# Fitting a nanobody to the helical surface of TorD

How does a binder cover an oily patch while also satisfying the charges around it? That is the problem posed by this site on the chaperone protein TorD from Pasteurellaceae, where aromatic and aliphatic side chains share a mostly helical surface with several glutamates. Burying nonpolar groups generally helps, but burying a carboxylate without a partner is costly.

Target sequence: MINLTGEERVFLYTWFNNLLGNELSETQLQQYNSGMFQPLFELFKQLGFSNQIHALETALTELKDQPLNYLELAADYAQLFLLDSTSSALPYASAYLEQQQLQDNLQAMDKYLKQYHLAINKQKNEPSDHLCVYLEVLIKLIEQKSLAKQQQFIQQQLLSWLPEFIEKALKIKVKSQFYPQLLQLFFAFIQHDLADKN

Starting nanobody sequence: QVQLQESGGGLVQAGGSLRLSCAASRSISTAINMNWYRQPPGMQRELVATIKRDGSTDYADSVKGRFTISRDRARNTVYLQMNSLKPEDTGVYYCNANYLNREENIVLEYWGQGTQVTVSS

This is the structural model for those sequences.
Amino acid sequence: MINLTGEERVFLYTWFNNLLGNELSETQLQQYNSGMFQPLFELFKQLGFSNQIHALETALTELKDQPLNYLELAADYAQLFLLDSTSSALPYASAYLEQQQLQDNLQAMDKYLKQYHLAINKQKNEPSDHLCVYLEVLIKLIEQKSLAKQQQFIQQQLLSWLPEFIEKALKIKVKSQFYPQLLQLFFAFIQHDLADKN
Amino acid sequence: QVQLQESGGGLVQAGGSLRLSCAASRSISTAINMNWYRQPPGMQRELVATIKRDGSTDYADSVKGRFTISRDRARNTVYLQMNSLKPEDTGVYYCNANYLNREENIVLEYWGQGTQVTVSS
Repeated sequence: MINLTGEERVFLYTWFNNLLGNELSETQLQQYNSGMFQPLFELFKQLGFSNQIHALETALTELKDQPLNYLELAADYAQLFLLDSTSSALPYASAYLEQQQLQDNLQAMDKYLKQYHLAINKQKNEPSDHLCVYLEVLIKLIEQKSLAKQQQFIQQQLLSWLPEFIEKALKIKVKSQFYPQLLQLFFAFIQHDLADKN
Repeated sequence: QVQLQESGGGLVQAGGSLRLSCAASRSISTAINMNWYRQPPGMQRELVATIKRDGSTDYADSVKGRFTISRDRARNTVYLQMNSLKPEDTGVYYCNANYLNREENIVLEYWGQGTQVTVSS
């Protein structure tokens, strides 16, 4: 079994944050098709995610020879995450938490954002309870090397709503398995990362 | 910013042995993999051997049983032990490594300058 360094964990959470925060661009899809990320996929396989990575590789292969494949992925991304709460799995804590649970989560996030001087992403105009903001806070906690705070944050601020988000997203019909498999890999990785700290 | 420096190449008679070394400027413990490639005269570069982060190894069919890749984390060095050398093993041998790069959030591939191995018949 291999152990990830803090810098490697920051890389992997940044990688997930980038892929889940915006649809995959034509340039990014070409980078995957060229094999640029094959060593990263190999690392995930060595971590125990061979099934999820094989499924992701299959989805990329199926897209490789399709005309306008990046537009198909952009449509999938919009269907999964960008429509309304009936049609999409909105990547916001407020879509899954209510009342005191939501208030406590948002208060904790506000404290972290102030503590780390994180500006809300002004160029994206994302609310402070967007998944990507949670990942930015987690990245800061990893960089500060506070293992107990990292575990507490994952359990209390993320896992309180992330399972419902993932479950809802996986029920939505999309054309490519790329994002469904990415979501499954992401959730499996968070669970693995939490377990290694205990 | 990773530098890889090969050494140990040279001229050897068929049936002989050589040991190649690749010294890395970054910890090899955090490399996703370390590889040896070779480029025979007039041919394309081909993968010869891989050592993965978990220590598992893989080899090209043409060298299985004759070549062994290994590493020494304390010396930050990867080795290729080449036994029972054949004229077909002649070429420039390159060390290769893949790392996660946190600053640019990409996977970076690094190459050494290569070391010549010549096997005379």

All structures and binding outcomes here come from computation, and none from measurement. Residues are numbered sequentially along each chain, not by an antibody scheme. The nanobody reaches TorD with its three binding loops, CDR1, CDR2 and CDR3. Each mutant is made from, and compared with, the best design so far.

## 1. N98L/L100Y

This pair of CDR3 mutations is disfavored by the calculation. Originally N98 rests on target P39, and L100 on target E8 and F11. The mutant has no reliable docked arrangement, so its contacts are unknown. Losing the amide or adding a bulky ring could each be responsible, and the starting design stays.

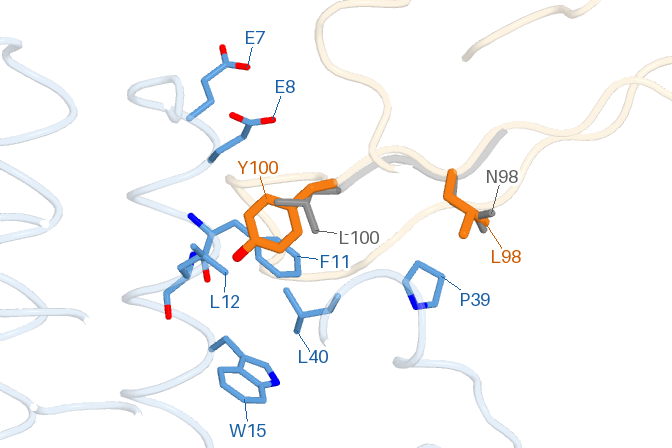
N98L/L100Y laid onto the earlier pose near target E8, F11 and P39, with old side chains gray, new ones orange and target residues blue. Here and below, any dashes link polar atoms that lie close in one sampled model; only those that persist from model to model count as bonds in the text.

## 2. T30L/N105I

The calculation disfavors this combination too. T30 in CDR1 only grazes target T5 and E8, while N105 in CDR3 lies against target F11 and T14. Both replacements are more hydrophobic, yet the model cannot place the mutant with confidence. Neither can be blamed individually, and both are dropped.

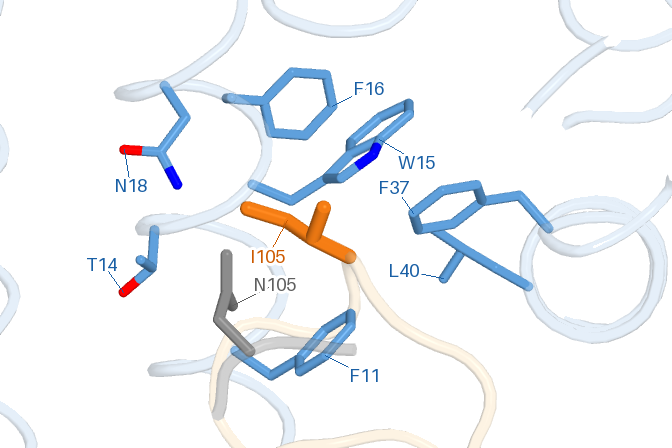
N105I laid onto the earlier pose, with target F11, T14, W15 and N18.

## 3. R102K

Lysine at this CDR3 position is computed to be unfavorable. R102 leans on target V10 and forms a salt bridge with target E143, whereas the mutant has no dependable pose. The charge is unchanged, so arginine's longer reach or broad guanidinium group may matter here. R102 stays.

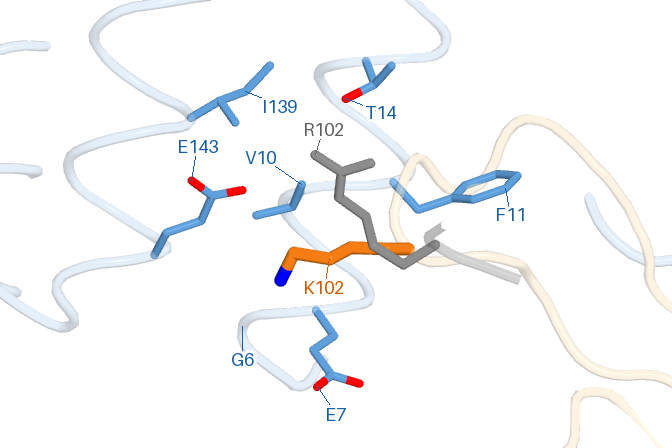
R102K laid onto the earlier pose, with target V10 and E143.

## 4. R53K

The same exchange in CDR2 is disfavored by the calculation. R53 touches target I2, donates a hydrogen bond to the backbone of target N3 and pairs with target E8. Lysine keeps the charge but offers fewer hydrogen-bond donors. With no trustworthy pose, the contacts cannot explain why this design tolerates it poorly, and arginine is retained.

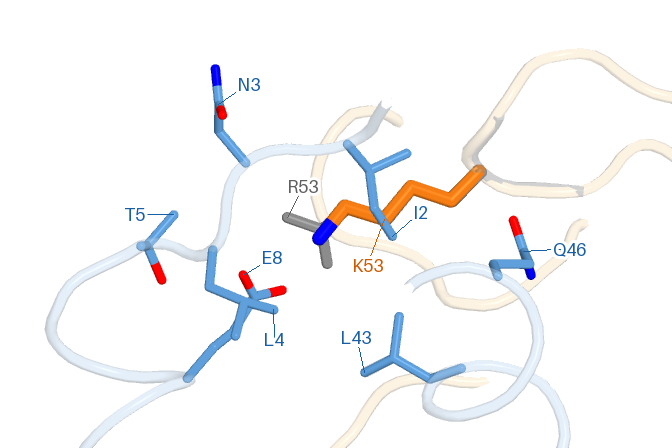
R53K laid onto the earlier pose, with target I2, N3 and E8.

## 5. R53D

Reversing the charge at this position is computed to be unfavorable. A short, negative side chain replaces the partner of target E8, and no convincing complex emerges. Repulsion between the two carboxylates is a plausible cause, as is the lost reach toward target I2. The mutation is discarded.

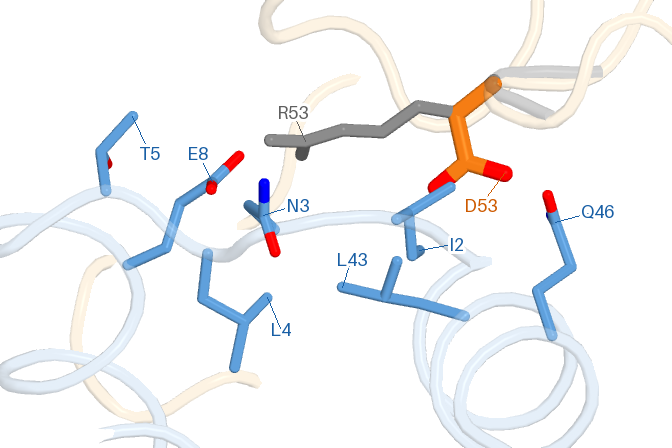
R53D laid onto the earlier pose, with target I2, N3 and E8.

## 6. D54G/L100V

The calculation disfavors these two smaller residues. D54 in CDR2 lies against target Q46 and hydrogen-bonds to it through its own backbone, while L100 covers target E8 and F11. The mutant's placement is uncertain. Glycine might loosen the loop, or valine might fall short of F11. The starting design remains the best design so far.

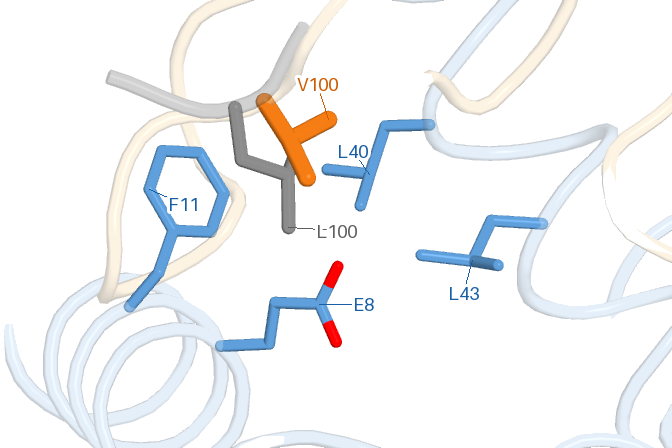
L100V laid onto the earlier pose, with target E8, F11, L40 and L43.

## 7. N98Q

Lengthening this CDR3 side chain by one methylene is computed to be unfavorable. N98 sits against target P39, and the glutamine version yields no credible pose. Since the amide survives, size or geometry may be the issue, though the contacts do not settle it. N98 is kept.

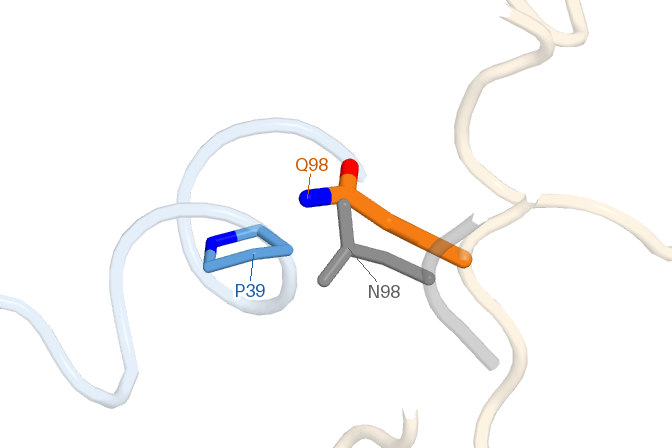
N98Q beside target P39.

## 8. I32Y/N105V

Together, these mutations are disfavored by the calculation. I32 in CDR1 makes nonpolar contact with target P39 and L43, and N105 meets target F11 and T14. One position gains a large ring and the other a short, branched side chain. The mutant does not dock reliably, and neither change is kept.

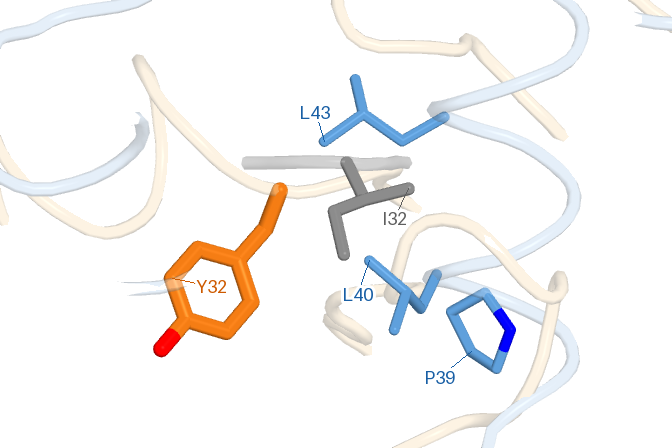
I32Y laid onto the earlier pose, with target P39, L40 and L43.

## 9. I32Y

On its own, the tyrosine is also computed to be unfavorable, again without a dependable pose. The space beside target P39 and L43 may suit compact isoleucine better than a rigid phenol, so I32 stays. Because I32Y suffices for a setback, the previous mutant says little about valine at binder position 105.

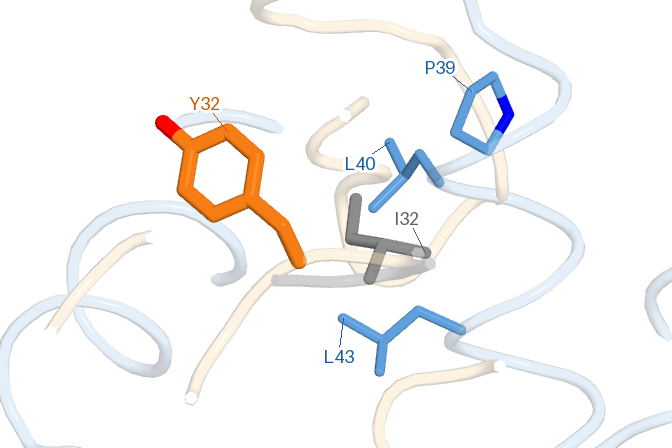
The single mutation I32Y laid onto the earlier pose near target P39 and L43.

## 10. N105L/I106G

This CDR3 pair is favored by the calculation and becomes the best design so far. L105 keeps asparagine's contacts with target F11 and T14 and extends to target W15 and N18. Binder position 106, which barely brushed target F11, now lightly skims target F11 and F37.

Leucine plausibly suits the aromatic patch, and glycine may let the loop settle against it. The two arrive together, however, so neither earns the credit alone.

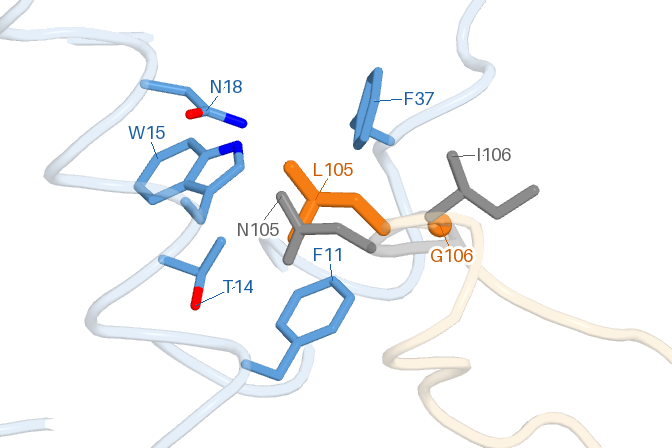
N105L/I106G with target F11, T14, W15, N18 and F37.

## 11. R53Q/V107R

The calculation strongly disfavors this mutant. In the current design, R53 holds target I2, N3 and E8, and its backbone hydrogen-bonds to target Q46. V107 in CDR3 rests on target P39. The mutations remove a charge from beside a glutamate and add one beside a nonpolar ring, and either could explain why no reliable pose is found. Both are dropped.

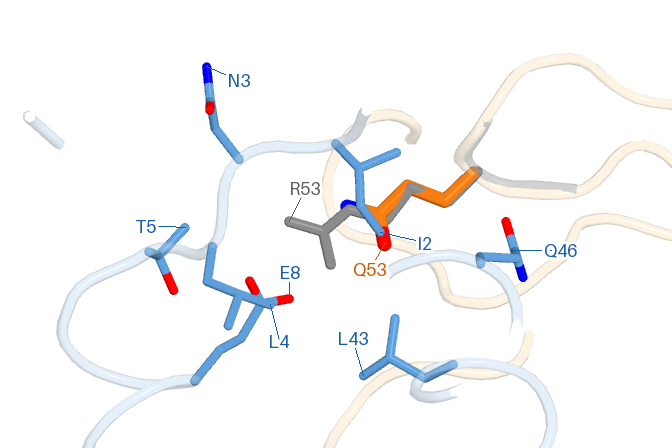
R53Q laid onto the earlier pose, with target I2, N3, E8 and Q46.

## 12. N33L

This CDR1 mutation is computed to be favorable and joins N105L/I106G in the best design so far. N33 has no consistent contact with TorD, whereas L33 packs against target E42. Glutamate has nonpolar methylenes beneath its charged tip, and leucine may gain by covering them.

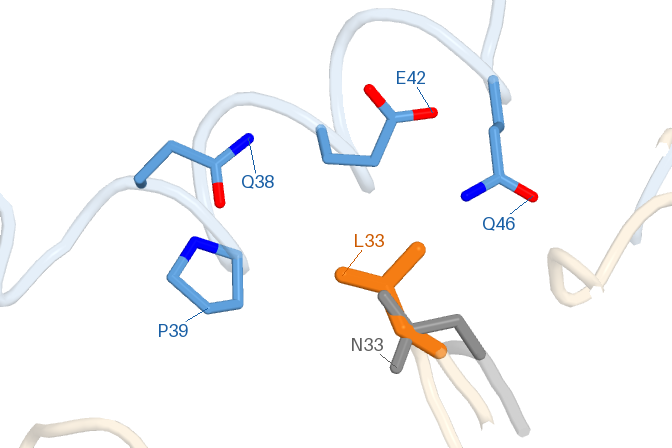
N33L with target Q38, P39, E42 and Q46.

## 13. K52R

The calculation is essentially indifferent to this CDR2 exchange. Like lysine, arginine lies against target E42 and Q46 and forms a salt bridge with E42. Binder I32 also picks up a contact with target E42, without a net benefit. Either long, positive side chain appears to serve, and K52 stays.

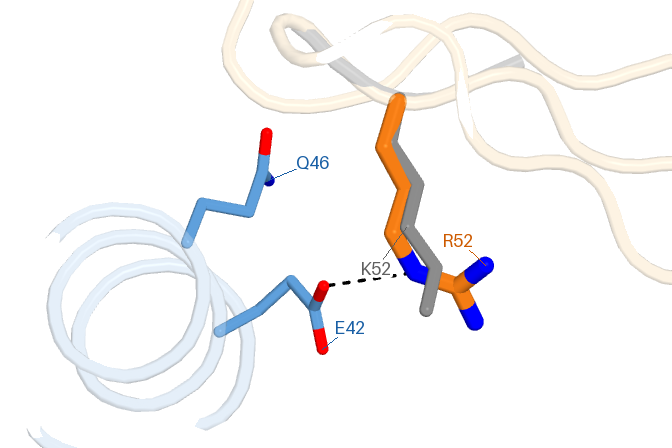
K52R with target E42 and Q46.

## 14. R53N

Asparagine at this CDR2 position is computed to be highly unfavorable. Arginine's contacts with target I2, N3, E8 and Q46 give way to a complex that cannot be modelled with confidence. A short, neutral amide can make no salt bridge to E8, which probably contributes. The mutation is set aside.

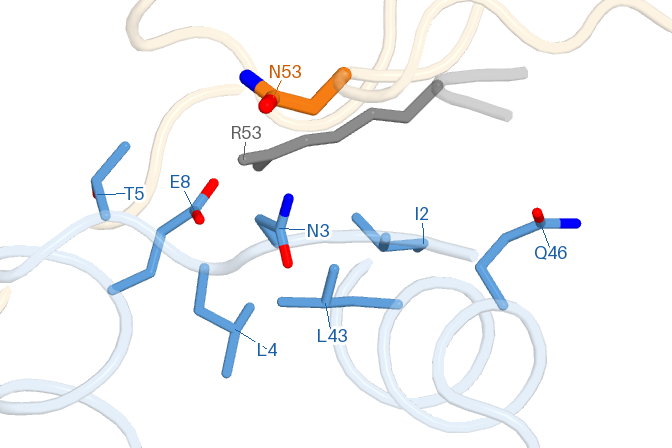
R53N with target I2, N3, E8 and Q46.

## 15. K52S

Serine here is disfavored by the calculation. It still touches target Q46, but both the packing and the salt bridge that lysine makes with target E42 disappear. Read alongside K52R, this suggests that the position needs length and positive charge. Lysine remains.

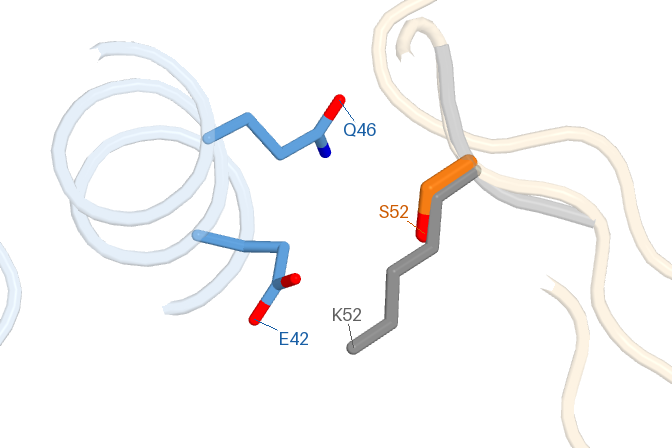
K52S with target E42 and Q46.

## 16. R53G

Removing this side chain altogether is strongly disfavored by the calculation, and the mutant has no settled pose. Glycine could in principle keep the backbone hydrogen bond to target Q46, but it offers nothing in place of arginine's side-chain contacts with target I2, N3 and E8. Added flexibility may also hurt. R53 stays.

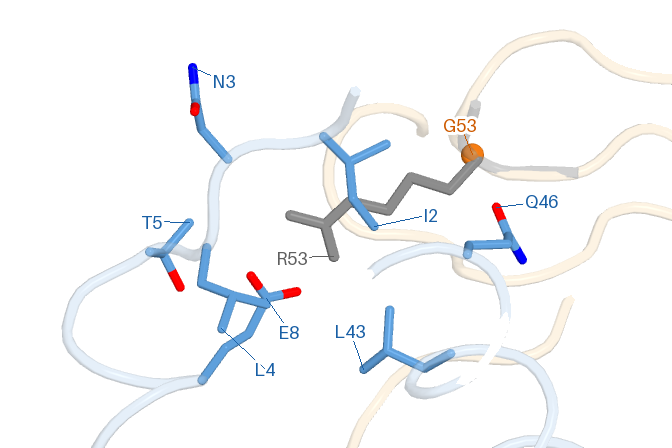
R53G laid onto the earlier pose, with target I2, N3, E8 and Q46.

## 17. L100Y

Made alone, this CDR3 mutation is computed to be highly unfavorable and is not kept. In the current design, L100 nestles among target E8, F11 and L43, while the tyrosine version cannot be placed reliably. The ring may be too large for that space. This fits the first mutant's outcome, although the surrounding design differs.

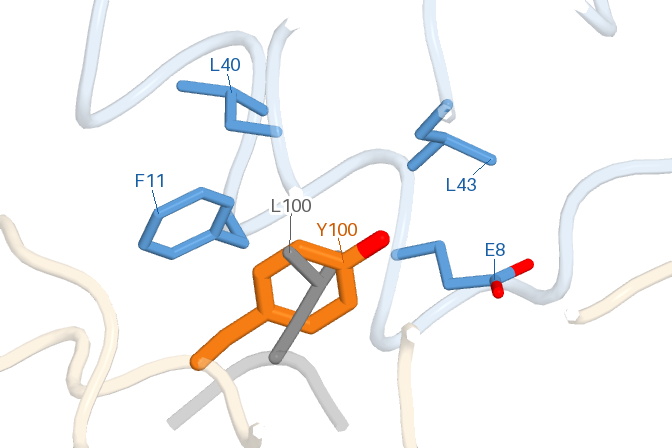
L100Y with target E8, F11, L40 and L43.

## 18. R53K

In the design carrying N33L/N105L/I106G, lysine is favored by the calculation and is kept. K53 preserves the contact with target I2, the salt bridge to target E8 and the backbone hydrogen bond to target Q46, but gives up the bond to target N3. Nearby, binder L33 shifts from target E42 to P39, binder D54 gains target I2, and binder I32 loses target L43.

These exchanges do not clearly explain the gain. The same mutation is disfavored in the starting design, so its effect appears to depend on the rest of the nanobody, perhaps on how firmly the other loops are seated.

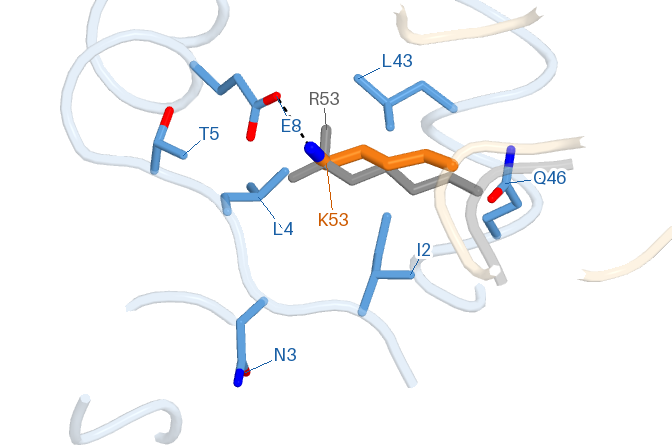
R53K with target I2, N3, E8 and Q46.

## What TorD asks of a binder

The best design overall carries N33L/R53K/N105L/I106G. The calculation favors it over the starting design by a wide margin, although its predicted interface is only moderately confident.

Final nanobody sequence: QVQLQESGGGLVQAGGSLRLSCAASRSISTAILMNWYRQPPGMQRELVATIKKDGSTDYADSVKGRFTISRDRARNTVYLQMNSLKPEDTGVYYCNANYLNREELGVLEYWGQGTQVTVSS

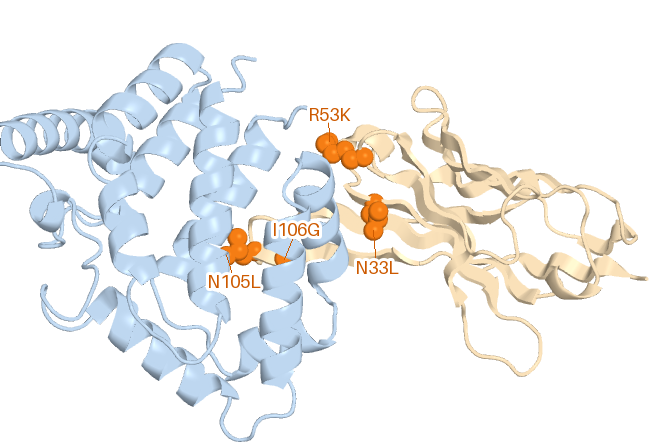
The whole final complex, with the target pale blue, the binder pale orange and the side chains that differ from the start as orange spheres.

The predictions favor long, positive side chains facing three target glutamates. Binder position 52 takes lysine or arginine against E42, and position 102 does better with arginine than lysine against E143. Position 53 pairs with E8, preferring arginine in the starting design and lysine in the final one.

For the nonpolar surface, they favor moderately sized aliphatic residues. Binder L100 covers target F11, and L105, accompanied by G106, spreads over target F11, T14, W15 and N18. Binder I32, L33 and V107 join the short amide of N98 around target P39, while the backbones of binder K53 and D54 hydrogen-bond to target Q46.

The predictions argue against tyrosine at binder positions 32 and 100, glutamine at 98, serine at 52, and short neutral or acidic residues at 53. Even a conservative exchange is best judged again once the surrounding design has changed.